Mutating a nanobody against RecX

Target, the regulatory protein RecX from Bacillota (possibly one domain of it): MIIVQILYDDQKNGFVFTCDDGRELLISYDIYQKLRLHAPAEPSVEQEELLLAEDARFRAFTVGLRYASYQPRTTSEVKRRLSREKIPSSVQEEVVEKLVKNGWLDDAEYARRYVQDKQRKGWSLRHISAALREKGVDYGLIRDVIENIPATAEQDVLRQLIQKKYARRNLSDEKEFQRTVQALCRRGFLLQDVLRTLREGADE

Starting nanobody, the binder: QVQLVESGGGLVQAGGSLRLSCAASGFTVDEYAAYWYRQAPGKEREWVAAIIPGPIIIEYADSVKGRFTISRDNAKNTVYLQMNSLKPEDTAVYYCYVRRFSEYWGQGTQVTVSA

Here is the predicted structure of the unmutated complex.
Amino acid sequence: MIIVQILYDDQKNGFVFTCDDGRELLISYDIYQKLRLHAPAEPSVEQEELLLAEDARFRAFTVGLRYASYQPRTTSEVKRRLSREKIPSSVQEEVVEKLVKNGWLDDAEYARRYVQDKQRKGWSLRHISAALREKGVDYGLIRDVIENIPATAEQDVLRQLIQKKYARRNLSDEKEFQRTVQALCRRGFLLQDVLRTLREGADE
Amino acid sequence: QVQLVESGGGLVQAGGSLRLSCAASGFTVDEYAAYWYRQAPGKEREWVAAIIPGPIIIEYADSVKGRFTISRDNAKNTVYLQMNSLKPEDTAVYYCYVRRFSEYWGQGTQVTVSA
Repeated sequence: MIIVQILYDDQKNGFVFTCDDGRELLISYDIYQKLRLHAPAEPSVEQEELLLAEDARFRAFTVGLRYASYQPRTTSEVKRRLSREKIPSSVQEEVVEKLVKNGWLDDAEYARRYVQDKQRKGWSLRHISAALREKGVDYGLIRDVIENIPATAEQDVLRQLIQKKYARRNLSDEKEFQRTVQALCRRGFLLQDVLRTLREGADE
Repeated sequence: QVQLVESGGGLVQAGGSLRLSCAASGFTVDEYAAYWYRQAPGKEREWVAAIIPGPIIIEYADSVKGRFTISRDNAKNTVYLQMNSLKPEDTAVYYCYVRRFSEYWGQGTQVTVSA
């Protein structure tokens, strides 16, 4: 490998090392200063390995950053995206750690916003928890977020869901009552909460 | 207090140019992804342009590519949209939007392009 040009790129916040074969390597400021190479140069085998590794890390970070910038993502979602690009697990951890440090990823805040959004849409906390686990949010984080939700919030979701979607059911009819109970339990609400809320509405 | 304030909108004839500004206060805009969106009357809000920091990624909607340029002036803590070769179809309220995990919207500025 022969380096024929080294230029700083303000947009990439890094250096572009152009090789004699036309390949461009993206190198951080820190690695540029450590190497002390000046074009034209023939790097040593060790210097070449460092350049190739830094270019790979730089490009991996760009993939992760772009993916995280389009919409809120979990740390696990970013790792899955990087895995599809064949990026090694150690590099994935570095990228994710940097994205978290820089405020692009926050699994706890992701979980809080997800709960809020899905509760407005009539989801039970049980279904919300399962969905967050599938997105790779840590179980301890999910538990902590859910434990901070007021006990009445799930009941309010259930009341609003019944009023919005089941208001026309004849709950005096035993078959319709049982069908409604079963439908709400399939949405992940506890039987005792469902029965309490449906009987609460009947006492009006 | 965190604010985004758009300016630079107005009435312009087709083929003309405008420069929109989005001034940020209460935070440093160069650490955020910045976007321009627009909404024509009776239509859904649509994405126009994005500038994503470090490494910088700049993207445009196909309908404005080659005519619009997004940029940032970190010294003024401001994001710009330079709009050239304006068409009546570009008539909309233009919104500034910034995010990292936290997100902020501006109030919008009206752009009207007359035939």

The site is mostly helices and loops. The binder's CDR2 lies along the target's Phe58 to Tyr70 stretch and reaches its Gln11 loop, while CDR3 meets the target's Ala68 to Gln71 and Asn102 to Arg113. Residues are numbered sequentially along each chain, not by an antibody scheme. All structures and binding effects here are predicted from modelled interfaces, not measured. Each variant is compared with the parent sequence, the best binder so far.

Introduced together, Ile56Lys, Ile57Trp and Phe101Glu are a large predicted setback for binding. No reliable pose emerges. The parent's isoleucines touch the target's Gln11, Thr62 and Arg66, and its Phe101 lies against the target's Asp106, Glu109, Tyr110 and Arg113. Glutamate could be repelled by those acids, but no mutation can be singled out.

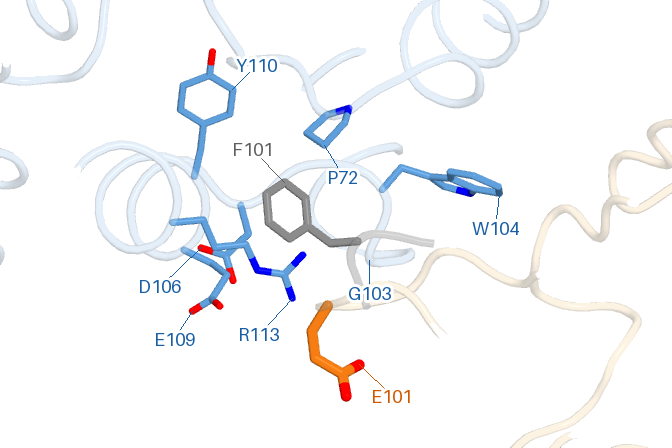
Phe101Glu overlaid on the parent's pose near target Asp106, Glu109 and Arg113, with the old side chain gray, the new one orange and target residues blue. Throughout, dashed lines are the polar contacts of just the one model drawn; some don't hold up in repeat predictions, and the text doesn't count them.

With Phe101Met, predicted affinity is about maintained. Methionine gives up the backbone hydrogen bond to target Gly103 and contact with target Tyr110, but keeps the target's Asp106 and Glu109 and adds its Leu105. A flexible hydrophobic side chain can apparently stand in for the ring. The parent stays.

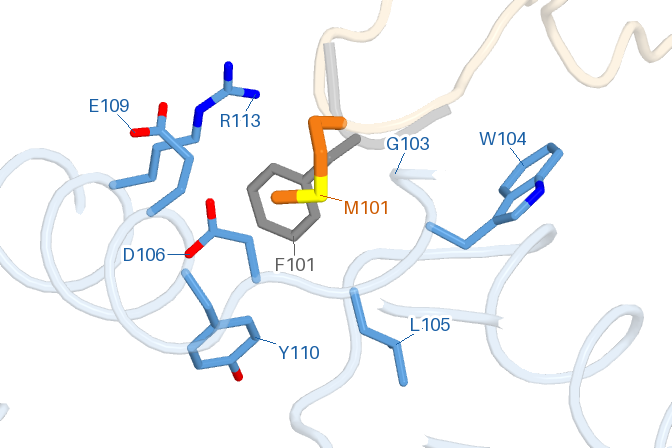
Phe101Met among target Leu105, Asp106, Glu109 and Arg113.

Applied to this binder, Ile57Trp, Ile58Ser and Phe101Tyr are predicted to be detrimental. The binding mode becomes uncertain. Binder Ile58 only grazed target Gln11, whereas the other two mutations enlarge side chains already in contact, so crowding is one possible cause.

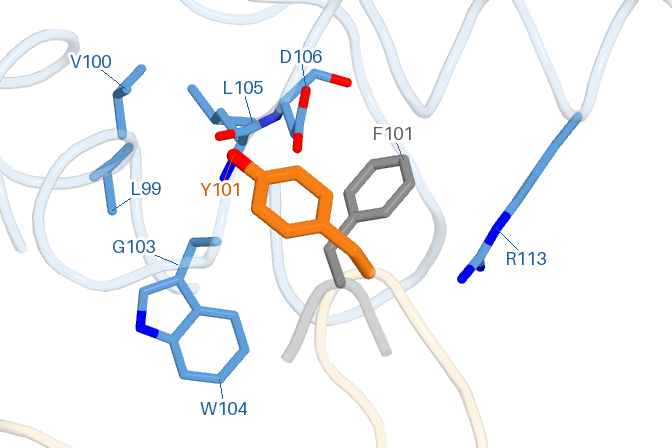
Phe101Tyr overlaid on the parent's pose near target Gly103, Leu105 and Arg113.

For this binder, Ala33Ile, Tyr35Lys and Glu59Leu greatly hinder predicted binding, and the model cannot place the variant reliably. The parent's Ala33 touches target Trp104, and its Tyr35 hydrogen-bonds to the backbone of target Ser69. Its Glu59 forms a salt bridge with target Arg66 and a hydrogen bond with target Tyr70, neither of which a leucine side chain can supply.

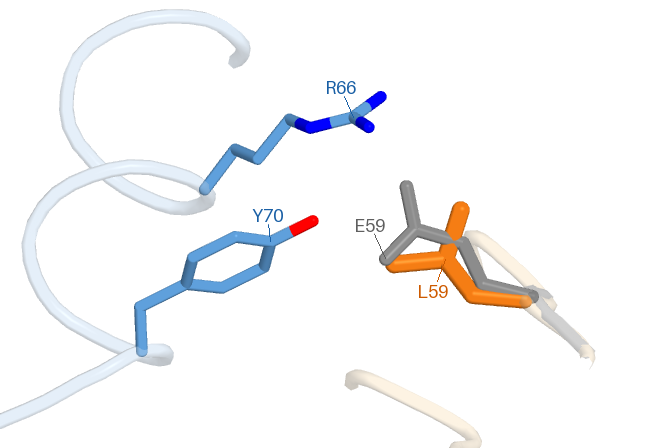
Glu59Leu overlaid on the parent's pose beside target Arg66 and Tyr70.

The model says Arg100Lys strengthens the interface. Lysine keeps the positive charge, the hydrogen bond to the backbone of target Asn102 and contact with the target's Gly103 and Trp104. It stops resting against Asn102, while binder Phe101 gains contact with Trp104. The slimmer side chain may fit this loop better, though the contacts do not settle the reason. This variant becomes the parent sequence.

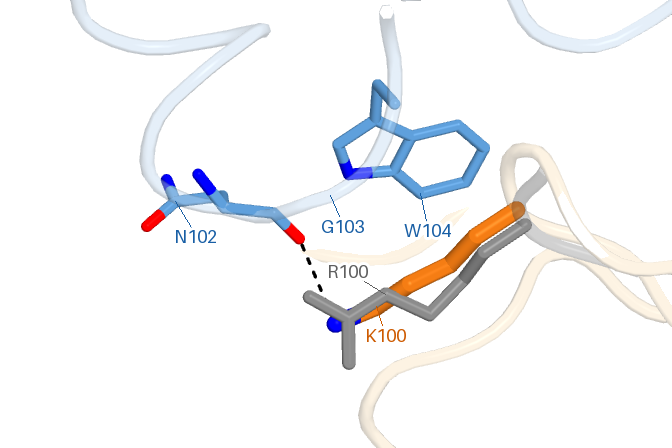
Arg100Lys against target Asn102, Gly103 and Trp104.

Introduced into the new parent, Glu31Ile, Pro55Ala and Glu59Tyr are a major predicted setback, with no dependable pose. Binder Glu31 only brushed target Trp104, but binder Pro55 nestled against the target's Lys12, Phe58 and Phe61. Shrinking that ring while removing the salt bridge to target Arg66 may cost two anchors at once.

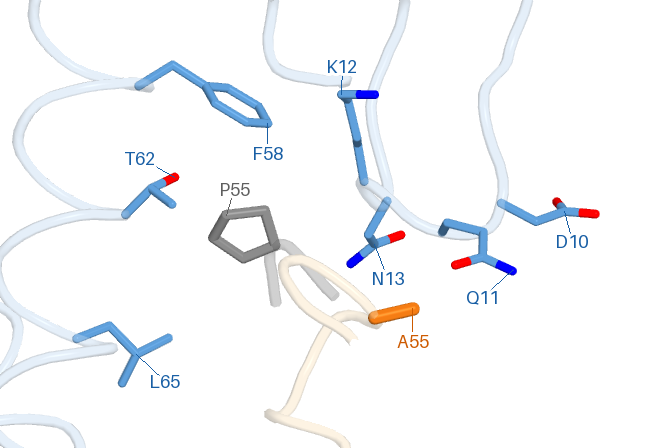
Pro55Ala overlaid on the parent's pose near target Lys12 and Phe58.

Ser102Asp leaves predicted affinity about the same. Serine scarcely reached target Arg113, and aspartate forms a salt bridge with it, but binder Phe101 loses contact with the target's Pro72 and Trp104. The gain and losses may cancel, and the mutation is not kept here.

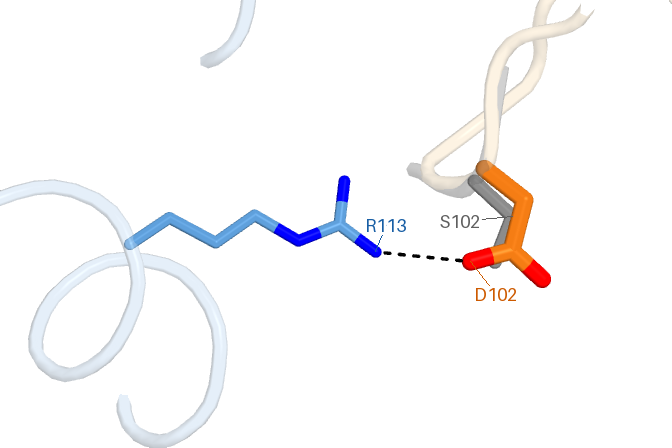
Ser102Asp beside target Arg113.

Applied together, Ile58Thr, Lys100Gln and Phe101Gln are predicted to be highly detrimental. The pose is unresolved. Binder Ile58 had no consistent contact, so the likelier costs are the lost charge beside the backbone of target Asn102 and a polar amide replacing the ring that spanned the target's Trp104 to Arg113 patch.

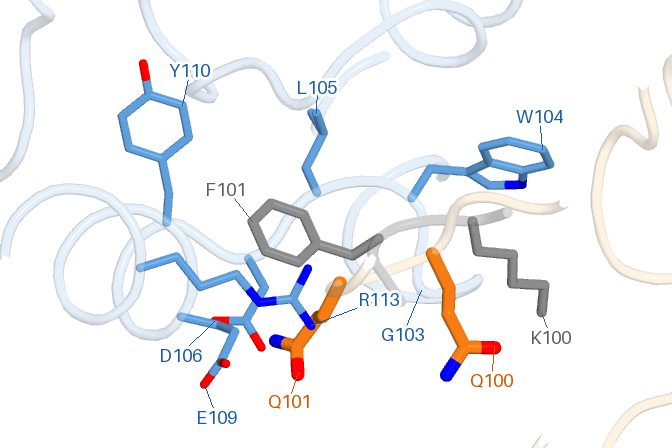
Lys100Gln and Phe101Gln overlaid on the parent's pose near target Gly103, Trp104 and Tyr110.

For this binder, Gly54Ile, Ile56Leu and Arg99Leu sharply hinder modelled binding and leave no trustworthy pose. The parent's Gly54 skims target Asn13, and its Ile56 pairs backbone to backbone with target Gln11. Its Arg99 hydrogen-bonds to the backbone of the target's Ala68 and Ser69, which leucine's side chain cannot do.

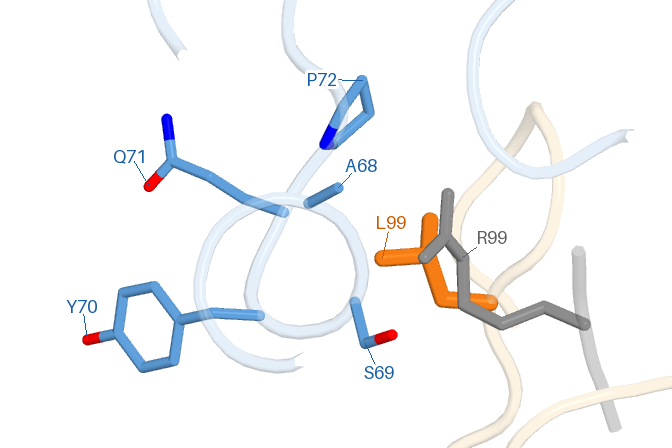
Arg99Leu near target Ala68, Ser69 and Gln71.

The model says Gly54Glu leaves the interface about as strong as before. Glutamate, like glycine, only brushes target Asn13, and adds glancing contacts with the target's Phe61 and Leu65, while binder Phe101 loses target Trp104. There seems to be room here but little for an acid to gain. The parent stays.

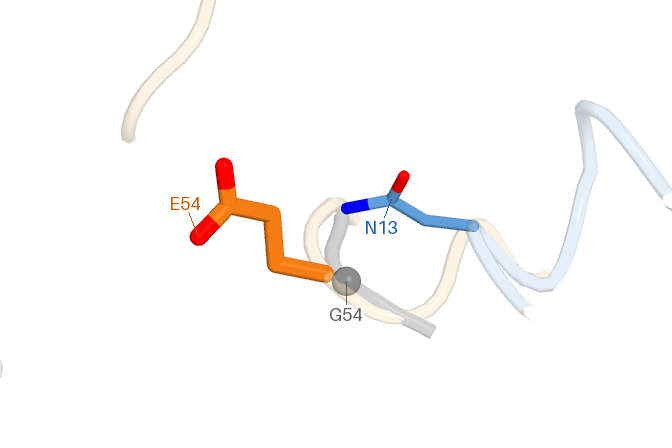
Gly54Glu beside target Asn13.

Introduced together, Gly54Gln, Glu59Phe and Lys100Ser are a severe predicted setback, again without a reliable pose. Since binder position 54 tolerates the similarly sized glutamate, suspicion falls on the lost salt bridge to target Arg66 and on serine's short reach toward target Asn102.

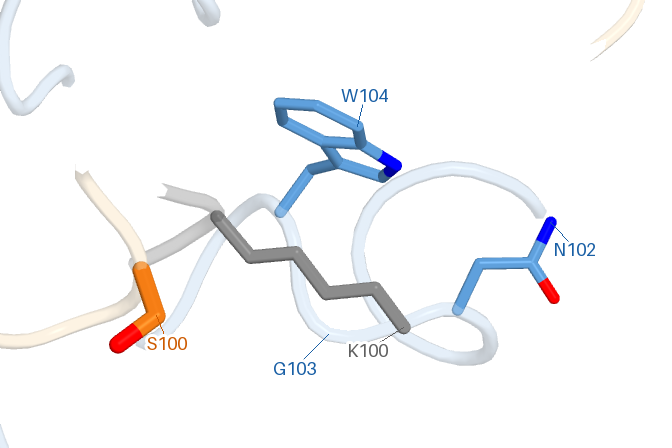
Lys100Ser overlaid on the parent's pose near target Asn102, Gly103 and Trp104.

With Ala33Leu, Ala50Ile and Arg99Leu, predicted affinity is much worsened and the binder's placement is unclear. The two alanines sit against the target's Trp104 and Tyr70, respectively, where larger side chains may not fit. Binder position 99 again loses its hydrogen-bonding group.

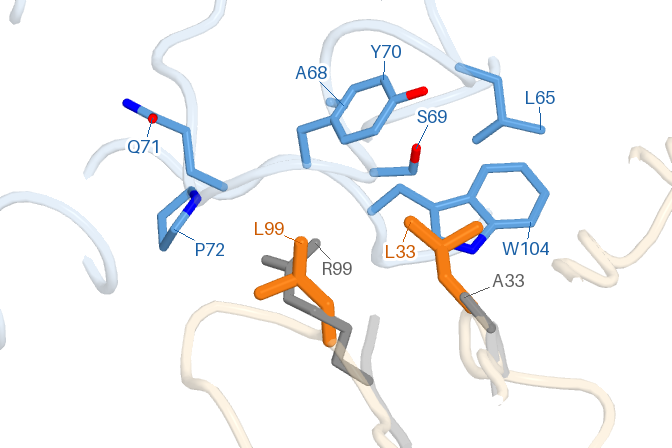
Ala33Leu and Arg99Leu near target Ala68, Ser69 and Trp104.

Applied to this binder, Tyr35Val, Ile56Leu and Ser102Asp are predicted to be beneficial. Valine gives up tyrosine's hydrogen bonds to target Ser69 but still touches target Tyr70. Leucine preserves the backbone pairing with target Gln11, and aspartate forms the salt bridge with target Arg113.

Nearby, the binder's Ala33, Ile52 and Glu103 gain contact with the target's Ser69, Arg66 and Pro72, respectively, while some other contacts lapse, including the bond from binder Arg99 to target Ser69. The smaller valine may let the surfaces resettle, but the credit belongs to the combination, especially as Ser102Asp alone was neutral. All three mutations pass into the parent sequence.

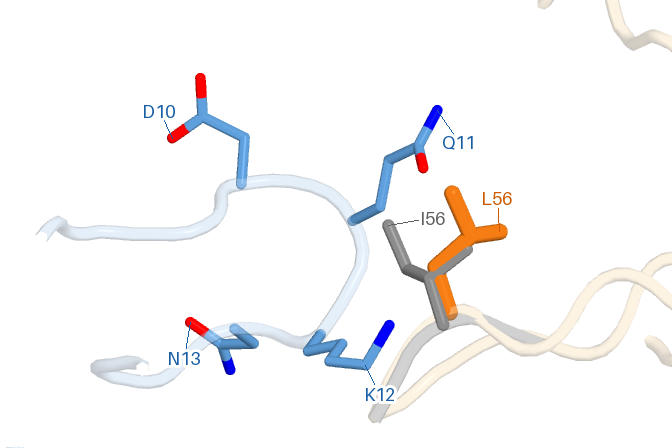
Ile56Leu beside target Gln11 and Lys12.

For this binder, Ile57Leu, Arg99Gln and Glu103Val strongly hinder predicted binding. Leucine loses isoleucine's hold on the target's Thr62, Leu65 and Arg66. Glutamine loses the bond to the backbone of target Ala68 and merely grazes target Trp104, and valine leaves target Pro72 for a faint contact with target Arg113. Losses this widespread suggest that the binder has shifted.

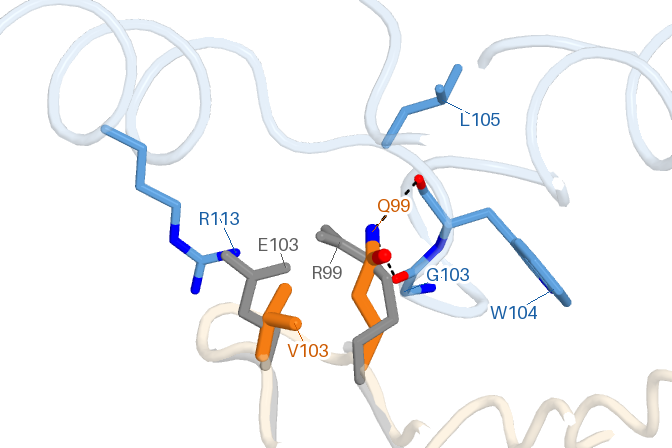
Arg99Gln and Glu103Val near target Trp104 and Arg113, with the parent overlaid on the new pose.

The model says Pro55Trp weakens the interface. Tryptophan still touches the target's Lys12 and Phe58 but loses its Phe61, although binder Arg99 gains a hydrogen bond to the backbone of target Gln71. Compact proline probably fits this aromatic patch better and may also hold the loop's shape. The parent stays.

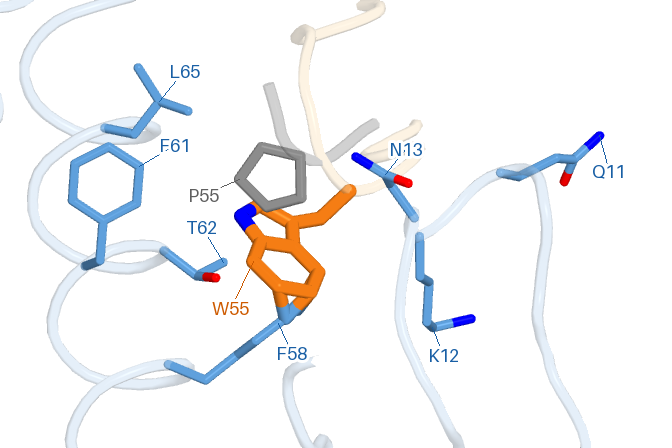
Pro55Trp near target Lys12, Phe58 and Phe61.

The best design carries Tyr35Val, Ile56Leu, Arg100Lys and Ser102Asp. It is predicted to bind far better than the starting nanobody, with moderate confidence in the modelled interface.

Final sequence: QVQLVESGGGLVQAGGSLRLSCAASGFTVDEYAAVWYRQAPGKEREWVAAIIPGPLIIEYADSVKGRFTISRDNAKNTVYLQMNSLKPEDTAVYYCYVRKFDEYWGQGTQVTVSA

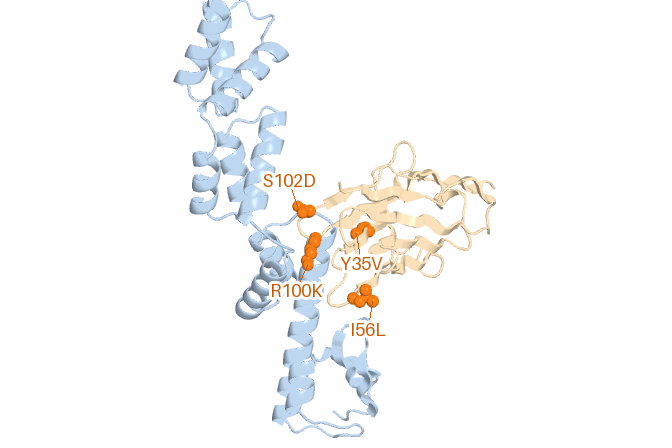
The final complex, with the target pale blue, the binder pale orange and the side chains that differ from the start as orange spheres.

Against RecX, the predictions favor compact hydrophobic side chains in the binder's CDR2: Pro55 against target Phe58 and Phe61, Ile57 along target Leu65 and Arg66, and Leu56 with its backbone paired to target Gln11. They favor small residues at binder positions 33, 35 and 50, around target Ser69, Tyr70 and Trp104, and phenylalanine or methionine at binder position 101. Charged partners complete the interface: binder Glu59 for target Arg66, binder Arg99 and Lys100 for the backbone of target Ala68 and Asn102, and, in combination with other mutations, binder Asp102 for target Arg113.

The predictions argue against tryptophan at binder position 55. They also discourage enlarging the binder's Ala33, Ala50 or Ile57, removing the charges at its positions 59, 99 and 100, or placing glutamate or glutamine at its position 101, though those warnings rest on variants with several mutations at once.